# Side-chain swaps in a minibinder against CowN

The target was the N(2)-fixation sustaining protein CowN from Alphaproteobacteria.

Target sequence: MNDQTPDRYVTFMGIACDTNADRLCEMLAARMAGNDSRWVAYFEKKLAENAQMGHDRLRFIGAQVNALMSFFEEEDDEAALALLWHIEHHCL

Starting minibinder: SKMYELHISYVENGERKKLSEELKGFPKEKEKVIIILDAINEQYREGLLTEEEKEKLIEKQAKEVEKVIN

A model of the two together, with the target as the first chain:
Amino acid sequence: MNDQTPDRYVTFMGIACDTNADRLCEMLAARMAGNDSRWVAYFEKKLAENAQMGHDRLRFIGAQVNALMSFFEEEDDEAALALLWHIEHHCL
Amino acid sequence: SKMYELHISYVENGERKKLSEELKGFPKEKEKVIIILDAINEQYREGLLTEEEKEKLIEKQAKEVEKVIN
Repeated sequence: MNDQTPDRYVTFMGIACDTNADRLCEMLAARMAGNDSRWVAYFEKKLAENAQMGHDRLRFIGAQVNALMSFFEEEDDEAALALLWHIEHHCL
Repeated sequence: SKMYELHISYVENGERKKLSEELKGFPKEKEKVIIILDAINEQYREGLLTEEEKEKLIEKQAKEVEKVIN
């Protein structure tokens, strides 16, 4: 147990981390839609590369923390920044 | 001084020899640092980072490596 306190139902930290990574990537996609930021083309490329290599979304996030932080800060997306912080400190 | 040498090795020549020596025995951490530094260099080459921003990010990684090896 990573948190040293079991829930009512046992959960796997790996499953929670993958769920959080999926959520962050959904929030990323939502912010990228219709956005003219220079980061958009970069993220589209890196997401495609990550998928082509068969790498999971946690690996994408771990490689791109600085870029994601910069982008979500530009977008003033506090929820995404909070989730990114959580992923960085608990899953990476 | 070791952190400065590590910083120069990652940025200046693109080779990972000094990184491999500093993180010998920490293979998971070595892989993570290489992946992060490669992304930073790509962002810089694509004009997404100023030189100052790149240097600050590399310095941050140098500090994280220091925590691992100490």

Nothing here was tested at the bench: all structures and all effects on binding are a model's predictions.

## Mutant 1: Q43D+E46L+K60L

Q43D+E46L+K60L was predicted to be strongly deleterious, and the complex could not be modelled reliably. In the starting template, binder Gln43 in helix 3 lay against the target's Trp39 and Tyr42 and hydrogen-bonded to its Tyr42, Gln64 and Asn66. Binder Glu46 formed a salt bridge with target Lys45, while Lys60 had no regular partner. Aspartate is shorter than glutamine and cannot donate hydrogen bonds, and leucine cannot pair with a charge, so either loss may have mattered.

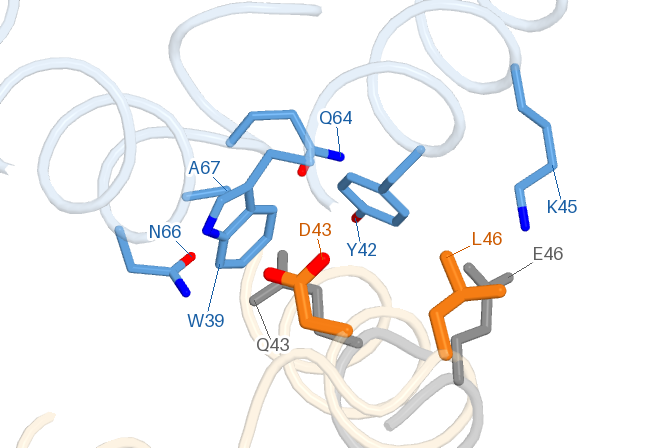
Q43D and E46L overlaid on the template's pose near target Trp39, Tyr42 and Lys45, with old side chains gray, new ones orange and target residues blue. The close-ups each come from a single predicted structure, whose polar contacts are dashed; only those that persist from model to model count as bonds in the text.

## Mutant 2: E42I+Q43L

The prediction for E42I+Q43L was also strongly deleterious, again without a trustworthy pose. Binder Glu42 had rested against the target's Tyr42 and Lys46 and formed salt bridges with its Lys45 and Lys46, despite sitting near target Glu49. The swaps stripped the polar groups from adjacent positions in helix 3, which suggests that hydrophobic bulk alone does not satisfy this patch.

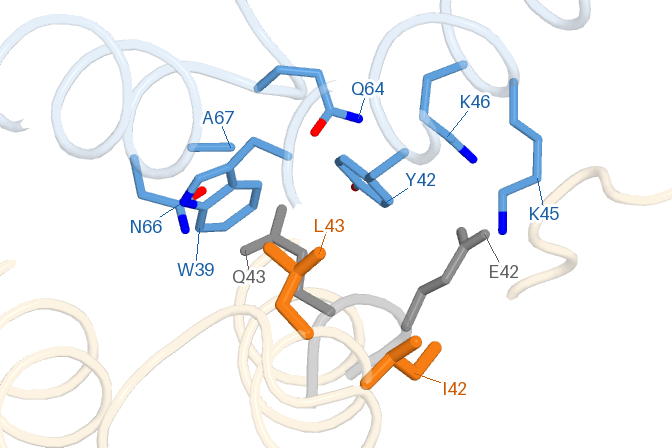
E42I and Q43L overlaid on the template's pose beside target Trp39, Tyr42, Lys45 and Lys46.

## Mutant 3: I35F+I36L+E46G

I35F+I36L+E46G came out as strongly deleterious in the model. Binder Ile35 had sat against target Ala63, but phenylalanine only grazed that residue and Arg59, while the binder's new Leu36 took up the Ala63 contact. Gly46 gave up the salt bridge to target Lys45, and binder Gln43 lost its hydrogen bond to target Gln64. A poorly seated ring and a helix-weakening glycine are both plausible causes.

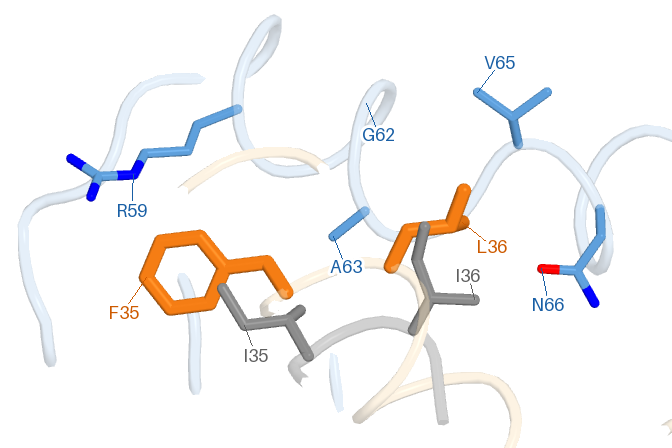
I35F and I36L near target Arg59, Gly62 and Ala63.

## Mutant 4: E46M+L48N+L57A

E46M+L48N+L57A was predicted to be neutral, so the template stayed. Binder Met46 traded the salt bridge for packing against target Tyr42 and Lys45. In the binder's loop, Leu48 had covered target Arg38, Trp39 and Tyr42; asparagine kept the Trp39 contact and hydrogen-bonded with Arg38, whose backbone-mediated bond to binder Gly47 disappeared.

Ala57 in helix 4 hardly reached target Asn66, where leucine had rested. However, binder Ile36, Ile40 and Gln43 gained contacts with target Val65, Asn66 and Ala67, respectively, perhaps offsetting the losses.

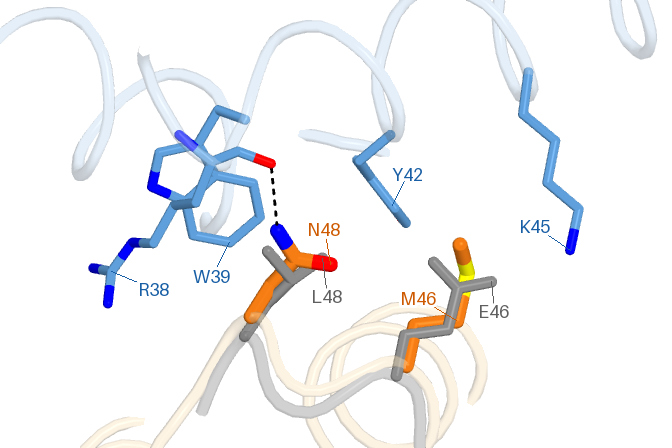
E46M and L48N beside target Arg38, Trp39, Tyr42 and Lys45.

## Mutant 5: E31R+A39V

For E31R+A39V, the model predicted a strongly deleterious effect. Reversing the charge at binder position 31 removed a salt bridge to target Arg59. Binder Ala39 had only brushed the target's Tyr42, Ala63 and Gln64, whereas valine pressed against Ala63, and the whole binder shifted. Charge repulsion or crowding by the branched valine could explain the result.

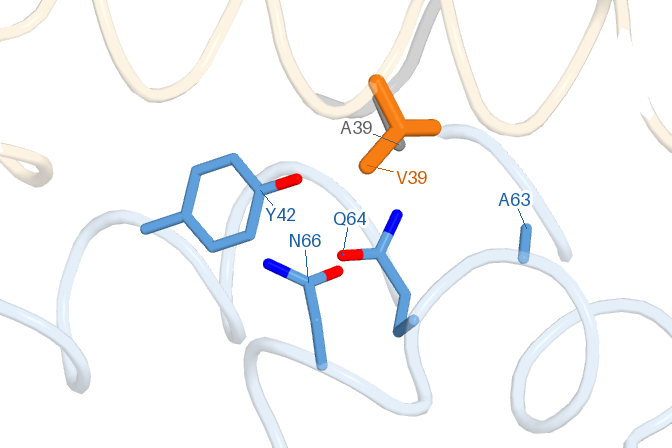
A39V among target Tyr42, Ala63, Gln64 and Asn66.

## Mutant 6: L57F+K60R

L57F+K60R was predicted to be beneficial and became the template. Where binder Leu57 had met only target Asn66, phenylalanine spread across Asn66, Ala67 and Ser70. Binder Arg60, replacing a lysine with no consistent contact, lay along target Met69 and formed a salt bridge with Glu88. A broad ring and a long, positive side chain seem to have let helix 4 engage more surface, though their contributions were not separated.

Elsewhere, binder Glu53 paired with target Arg38, and binder Lys32 reached target Leu92. The backbone hydrogen bond to Arg38 passed from binder Gly47 to Leu48, and binder Gln43 let go of target Asn66.

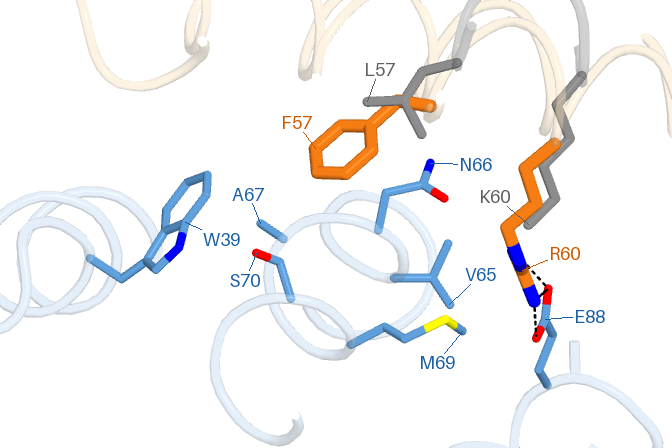
L57F and K60R with target Asn66, Ala67, Met69, Ser70 and Glu88.

## Mutant 7: V33A+Q61R+E64M

The computed effect of V33A+Q61R+E64M was neutral, and it was not adopted. Binder position 33 stayed clear of the target. Binder Gln61 had skimmed target Val65 and Asn66, and arginine merely skimmed Glu88 instead. Binder Met64 replaced a like-charge pairing with target Glu88 by a packing contact, while binder Lys32 left target Leu92. Any relief from repulsion brought no net gain here.

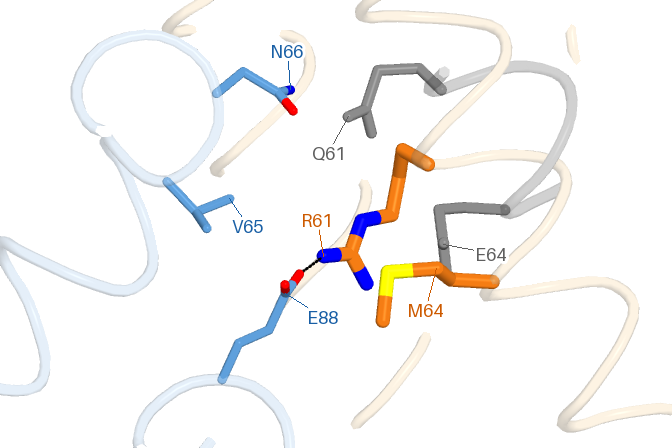
Q61R and E64M near target Val65, Asn66 and Glu88.

## Mutant 8: Q43T+E46L+K54M

Q43T+E46L+K54M was predicted to be deleterious. Binder Thr43 still touched target Trp39 and Tyr42 but lacked the hydrogen bonds to Tyr42 and Gln64, probably because threonine is too short. Binder Leu46 leaned on target Tyr42 instead of pairing with Lys45, and binder Phe57 lost target Ala67. Binder position 54 made no lasting contact either way, so the missing polar interactions are the likelier cause.

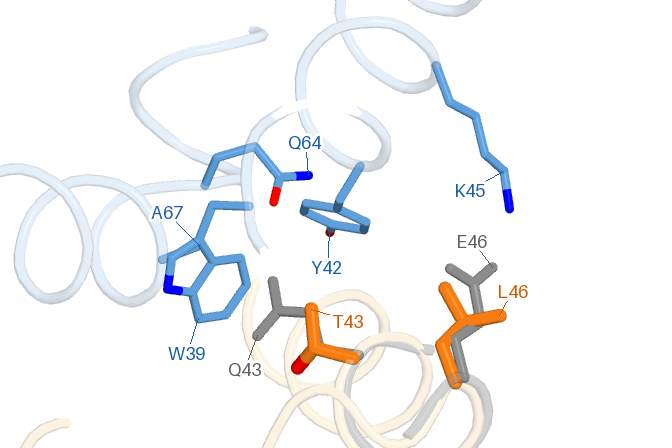
Q43T and E46L beside target Trp39, Tyr42, Lys45 and Gln64.

## Mutant 9: Q61R+E64M

The model rated Q61R+E64M as deleterious. This was despite binder Arg61 forming a salt bridge with target Glu88 and binder Met64 settling against the same residue. Binder Lys32 lost target Leu92, as it had in neutral mutant 7. The two mutants differed only at position 33, away from the interface, so the contacts do not explain the gap.

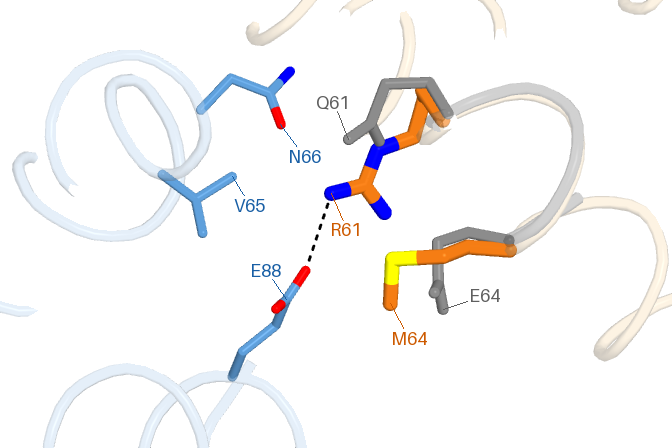
Q61R and E64M with target Val65, Asn66 and Glu88.

## Mutant 10: Q43T+E64M

A strongly deleterious effect was predicted for Q43T+E64M. Binder Thr43 again kept its packing but not the hydrogen bonds to target Tyr42 and Gln64, and binder Phe57 again slipped off target Ala67. Binder Met64 found no stable partner this time. The pattern shared with mutant 8 points toward threonine, although neither mutant isolated it.

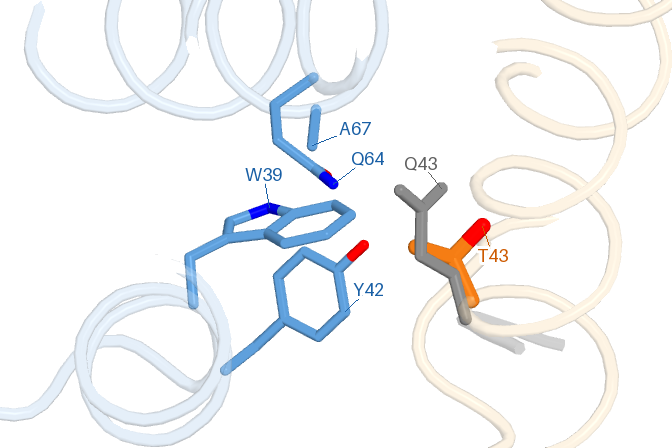
Q43T among target Trp39, Tyr42, Gln64 and Ala67.

## Mutant 11: Q43H+E53Q+R60M

Q43H+E53Q+R60M was predicted to be strongly deleterious, leaving the binder's placement uncertain. Histidine can hydrogen-bond, but its rigid ring may not reproduce the geometry of binder Gln43. The other swaps removed the charges behind the salt bridges from binder Glu53 to target Arg38 and from binder Arg60 to target Glu88. Ending Glu53's like-charge approach to target Glu74 apparently did not compensate.

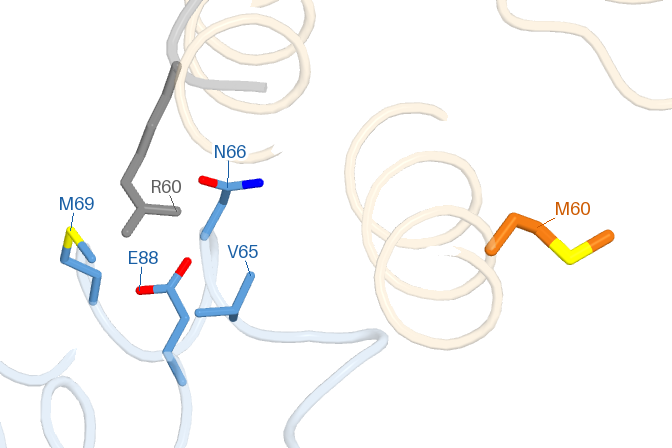
R60M overlaid on the template's pose near target Val65, Asn66, Met69 and Glu88.

## Mutant 12: K32R+I35V+Q61Y

In the model, K32R+I35V+Q61Y was strongly deleterious. Binder Arg32 and Val35 preserved the contacts with target Leu92 and Ala63, respectively, and binder Tyr61 only brushed target Val65 and Glu88. The larger changes lay elsewhere: binder Ile40 and Gln43 engaged target Asn66, but binder Glu53 parted from target Arg38 and binder Phe57 from target Ala67. The bulky tyrosine may have disturbed how helix 4 was seated.

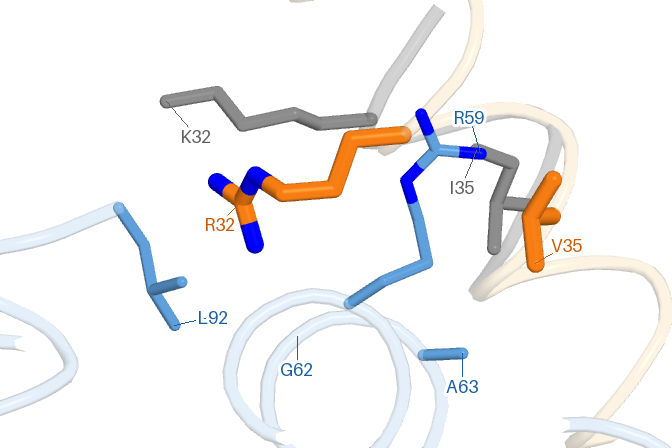
K32R and I35V near target Arg59, Gly62, Ala63 and Leu92.

## Mutant 13: H7M+N41A+E64M

H7M+N41A+E64M was predicted to be beneficial, and all three swaps joined the template. Binder Met64 nestled against target Glu88, removing an acid that had faced another acid, while binder Lys32 loosened from target Leu92. Binder positions 7 and 41 had no regular target contact before or after, though alanine may favor helix 3.

Relieving repulsion is an appealing explanation, but E64M also appeared in mutants 7, 9 and 10 without a net benefit. The credit belongs to the combination.

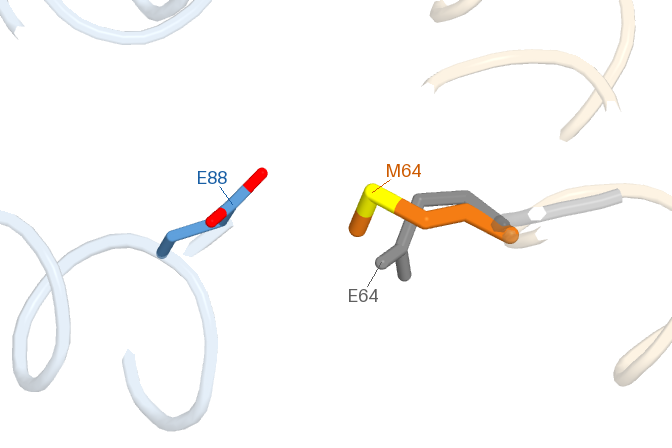
E64M beside target Glu88.

## Mutant 14: K32M+L48E

K32M+L48E gave a strongly deleterious prediction. Binder Glu48 retained the backbone hydrogen bond to target Arg38 and the contact with Tyr42, but no longer covered Arg38 or Trp39. Binder Glu42 also lost its packing and its salt bridge to target Lys45. Gains elsewhere, including binder Met32 against target Gly62 and binder Lys56 paired with target Glu73, did not make up for this. A carboxylate probably suits the aromatic patch poorly.

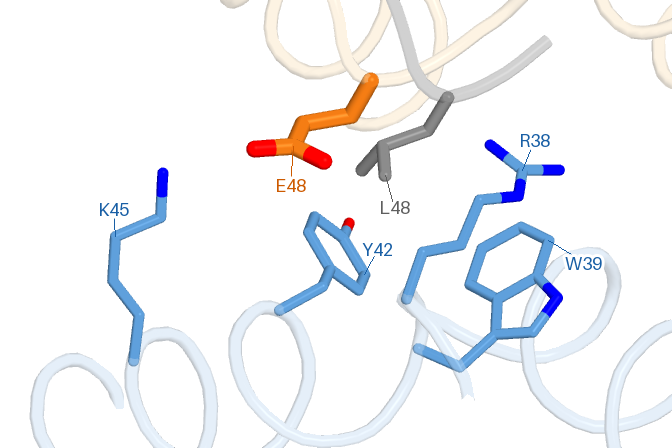
L48E with target Arg38, Trp39, Tyr42 and Lys45.

## Mutant 15: K32E+L48G

K32E+L48G was likewise predicted to be strongly deleterious. Binder Glu32 only grazed target Leu92, as lysine had. Binder Gly48 kept just the backbone bond to target Arg38, binder Glu42 lost its packing, and binder Gln43 lost its hydrogen bond to target Tyr42. The pairing of binder Lys56 with target Glu73 reappeared, to no avail. The side chain at position 48 seems to support neighboring contacts as well as its own.

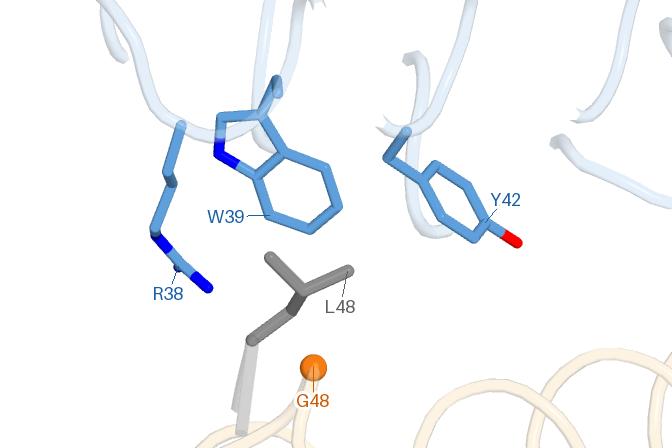
L48G beside target Arg38, Trp39 and Tyr42.

## Mutant 16: I35P+E42D

I35P+E42D came out neutral in the prediction, leaving the template unchanged. Binder Pro35 scarcely touched target Ala63, but binder Ile36 filled in. The shorter binder Asp42 kept the salt bridge to target Lys46, giving up the Lys45 bridge and the packing while escaping target Glu49. Retaining a negative charge may have been enough. The contacts do not explain why proline was tolerated in a helix.

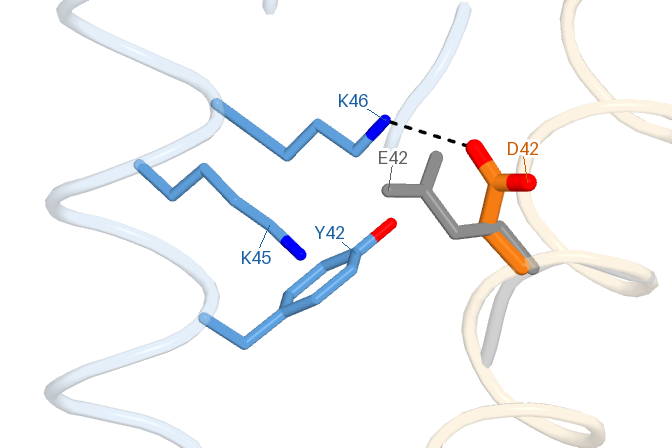
E42D near target Tyr42, Lys45 and Lys46.

## Mutant 17: I35A+L48E+E53R

The model found I35A+L48E+E53R strongly deleterious and produced no dependable complex. Binder Ala35 offered less surface to target Ala63, and glutamate again replaced binder Leu48 at the aromatic patch. Binder Arg53 put a positive charge where glutamate had paired with target Arg38. Any of these could have contributed.

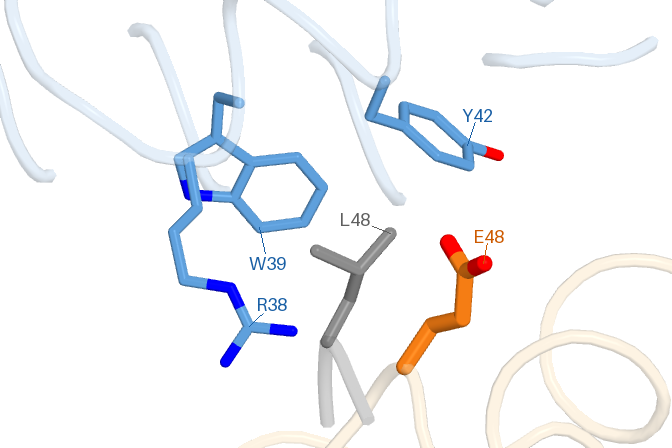
L48E with target Arg38, Trp39 and Tyr42.

## Mutant 18: K56E+F57Y

K56E+F57Y was predicted to be neutral and was not carried forward. Binder Lys56 had only a marginal contact with target Glu73, and glutamate had none. Binder Tyr57 kept the ring against target Asn66 and Ala67 and added hydrogen bonds to Ser70 and the Asn66 backbone, while binder Ile35 gained target Arg59. The extra hydrogen bonds may have merely repaid the cost of taking a hydroxyl out of water.

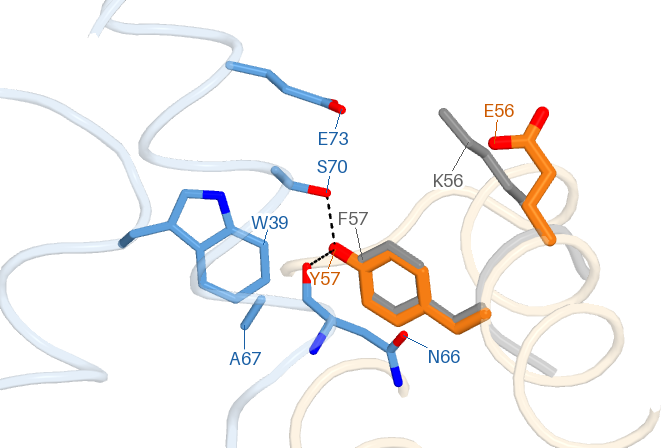
K56E and F57Y near target Asn66, Ala67, Ser70 and Glu73.

## What the predictions favor against CowN

The best design was mutant 13, carrying H7M+N41A+L57F+K60R+E64M relative to the start. It was predicted to be far better than the starting minibinder, with a confidently modelled interface.

Final sequence: SKMYELMISYVENGERKKLSEELKGFPKEKEKVIIILDAIAEQYREGLLTEEEKEKFIERQAKMVEKVIN

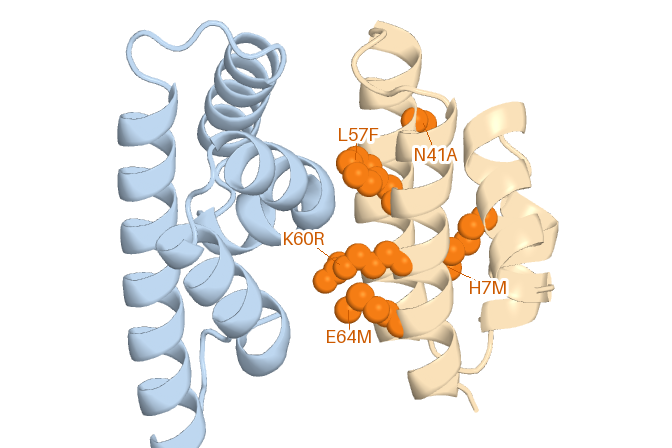
The final complex, with the target pale blue, the binder pale orange and the side chains that differ from the start as orange spheres.

Because swaps always came in groups, these preferences are inferences. Around the target's Trp39 and Tyr42, the predictions favored glutamine at binder position 43, which both packed and hydrogen-bonded; every mutant replacing it did worse. Binder Leu48 and Leu49 covered Trp39, and asparagine was tolerated in one combination at 48, where it preserved that contact. The target's Lys45 and Lys46 were matched by acids at binder positions 42 and 46, although methionine was also tolerated at 46. Binder Ile35 supplied hydrophobic contact with target Ala63.

On binder helix 4, the predictions favored Glu53 opposite target Arg38, an aromatic ring at 57 over target Asn66, Ala67 and Ser70, and Arg60 reaching target Met69 and Glu88. Binder Gln61 hydrogen-bonded to target Asn66 in the final model. Uncharged Met64 suited target Glu88, though its benefit depended on the accompanying swaps.

The predictions argued against shortening Gln43 or making it hydrophobic, placing glutamate or glycine at binder position 48, and putting arginine opposite the target's Arg38 or Arg59. Extra bulk at binder positions 35, 39 and 61 also brought no predicted gain.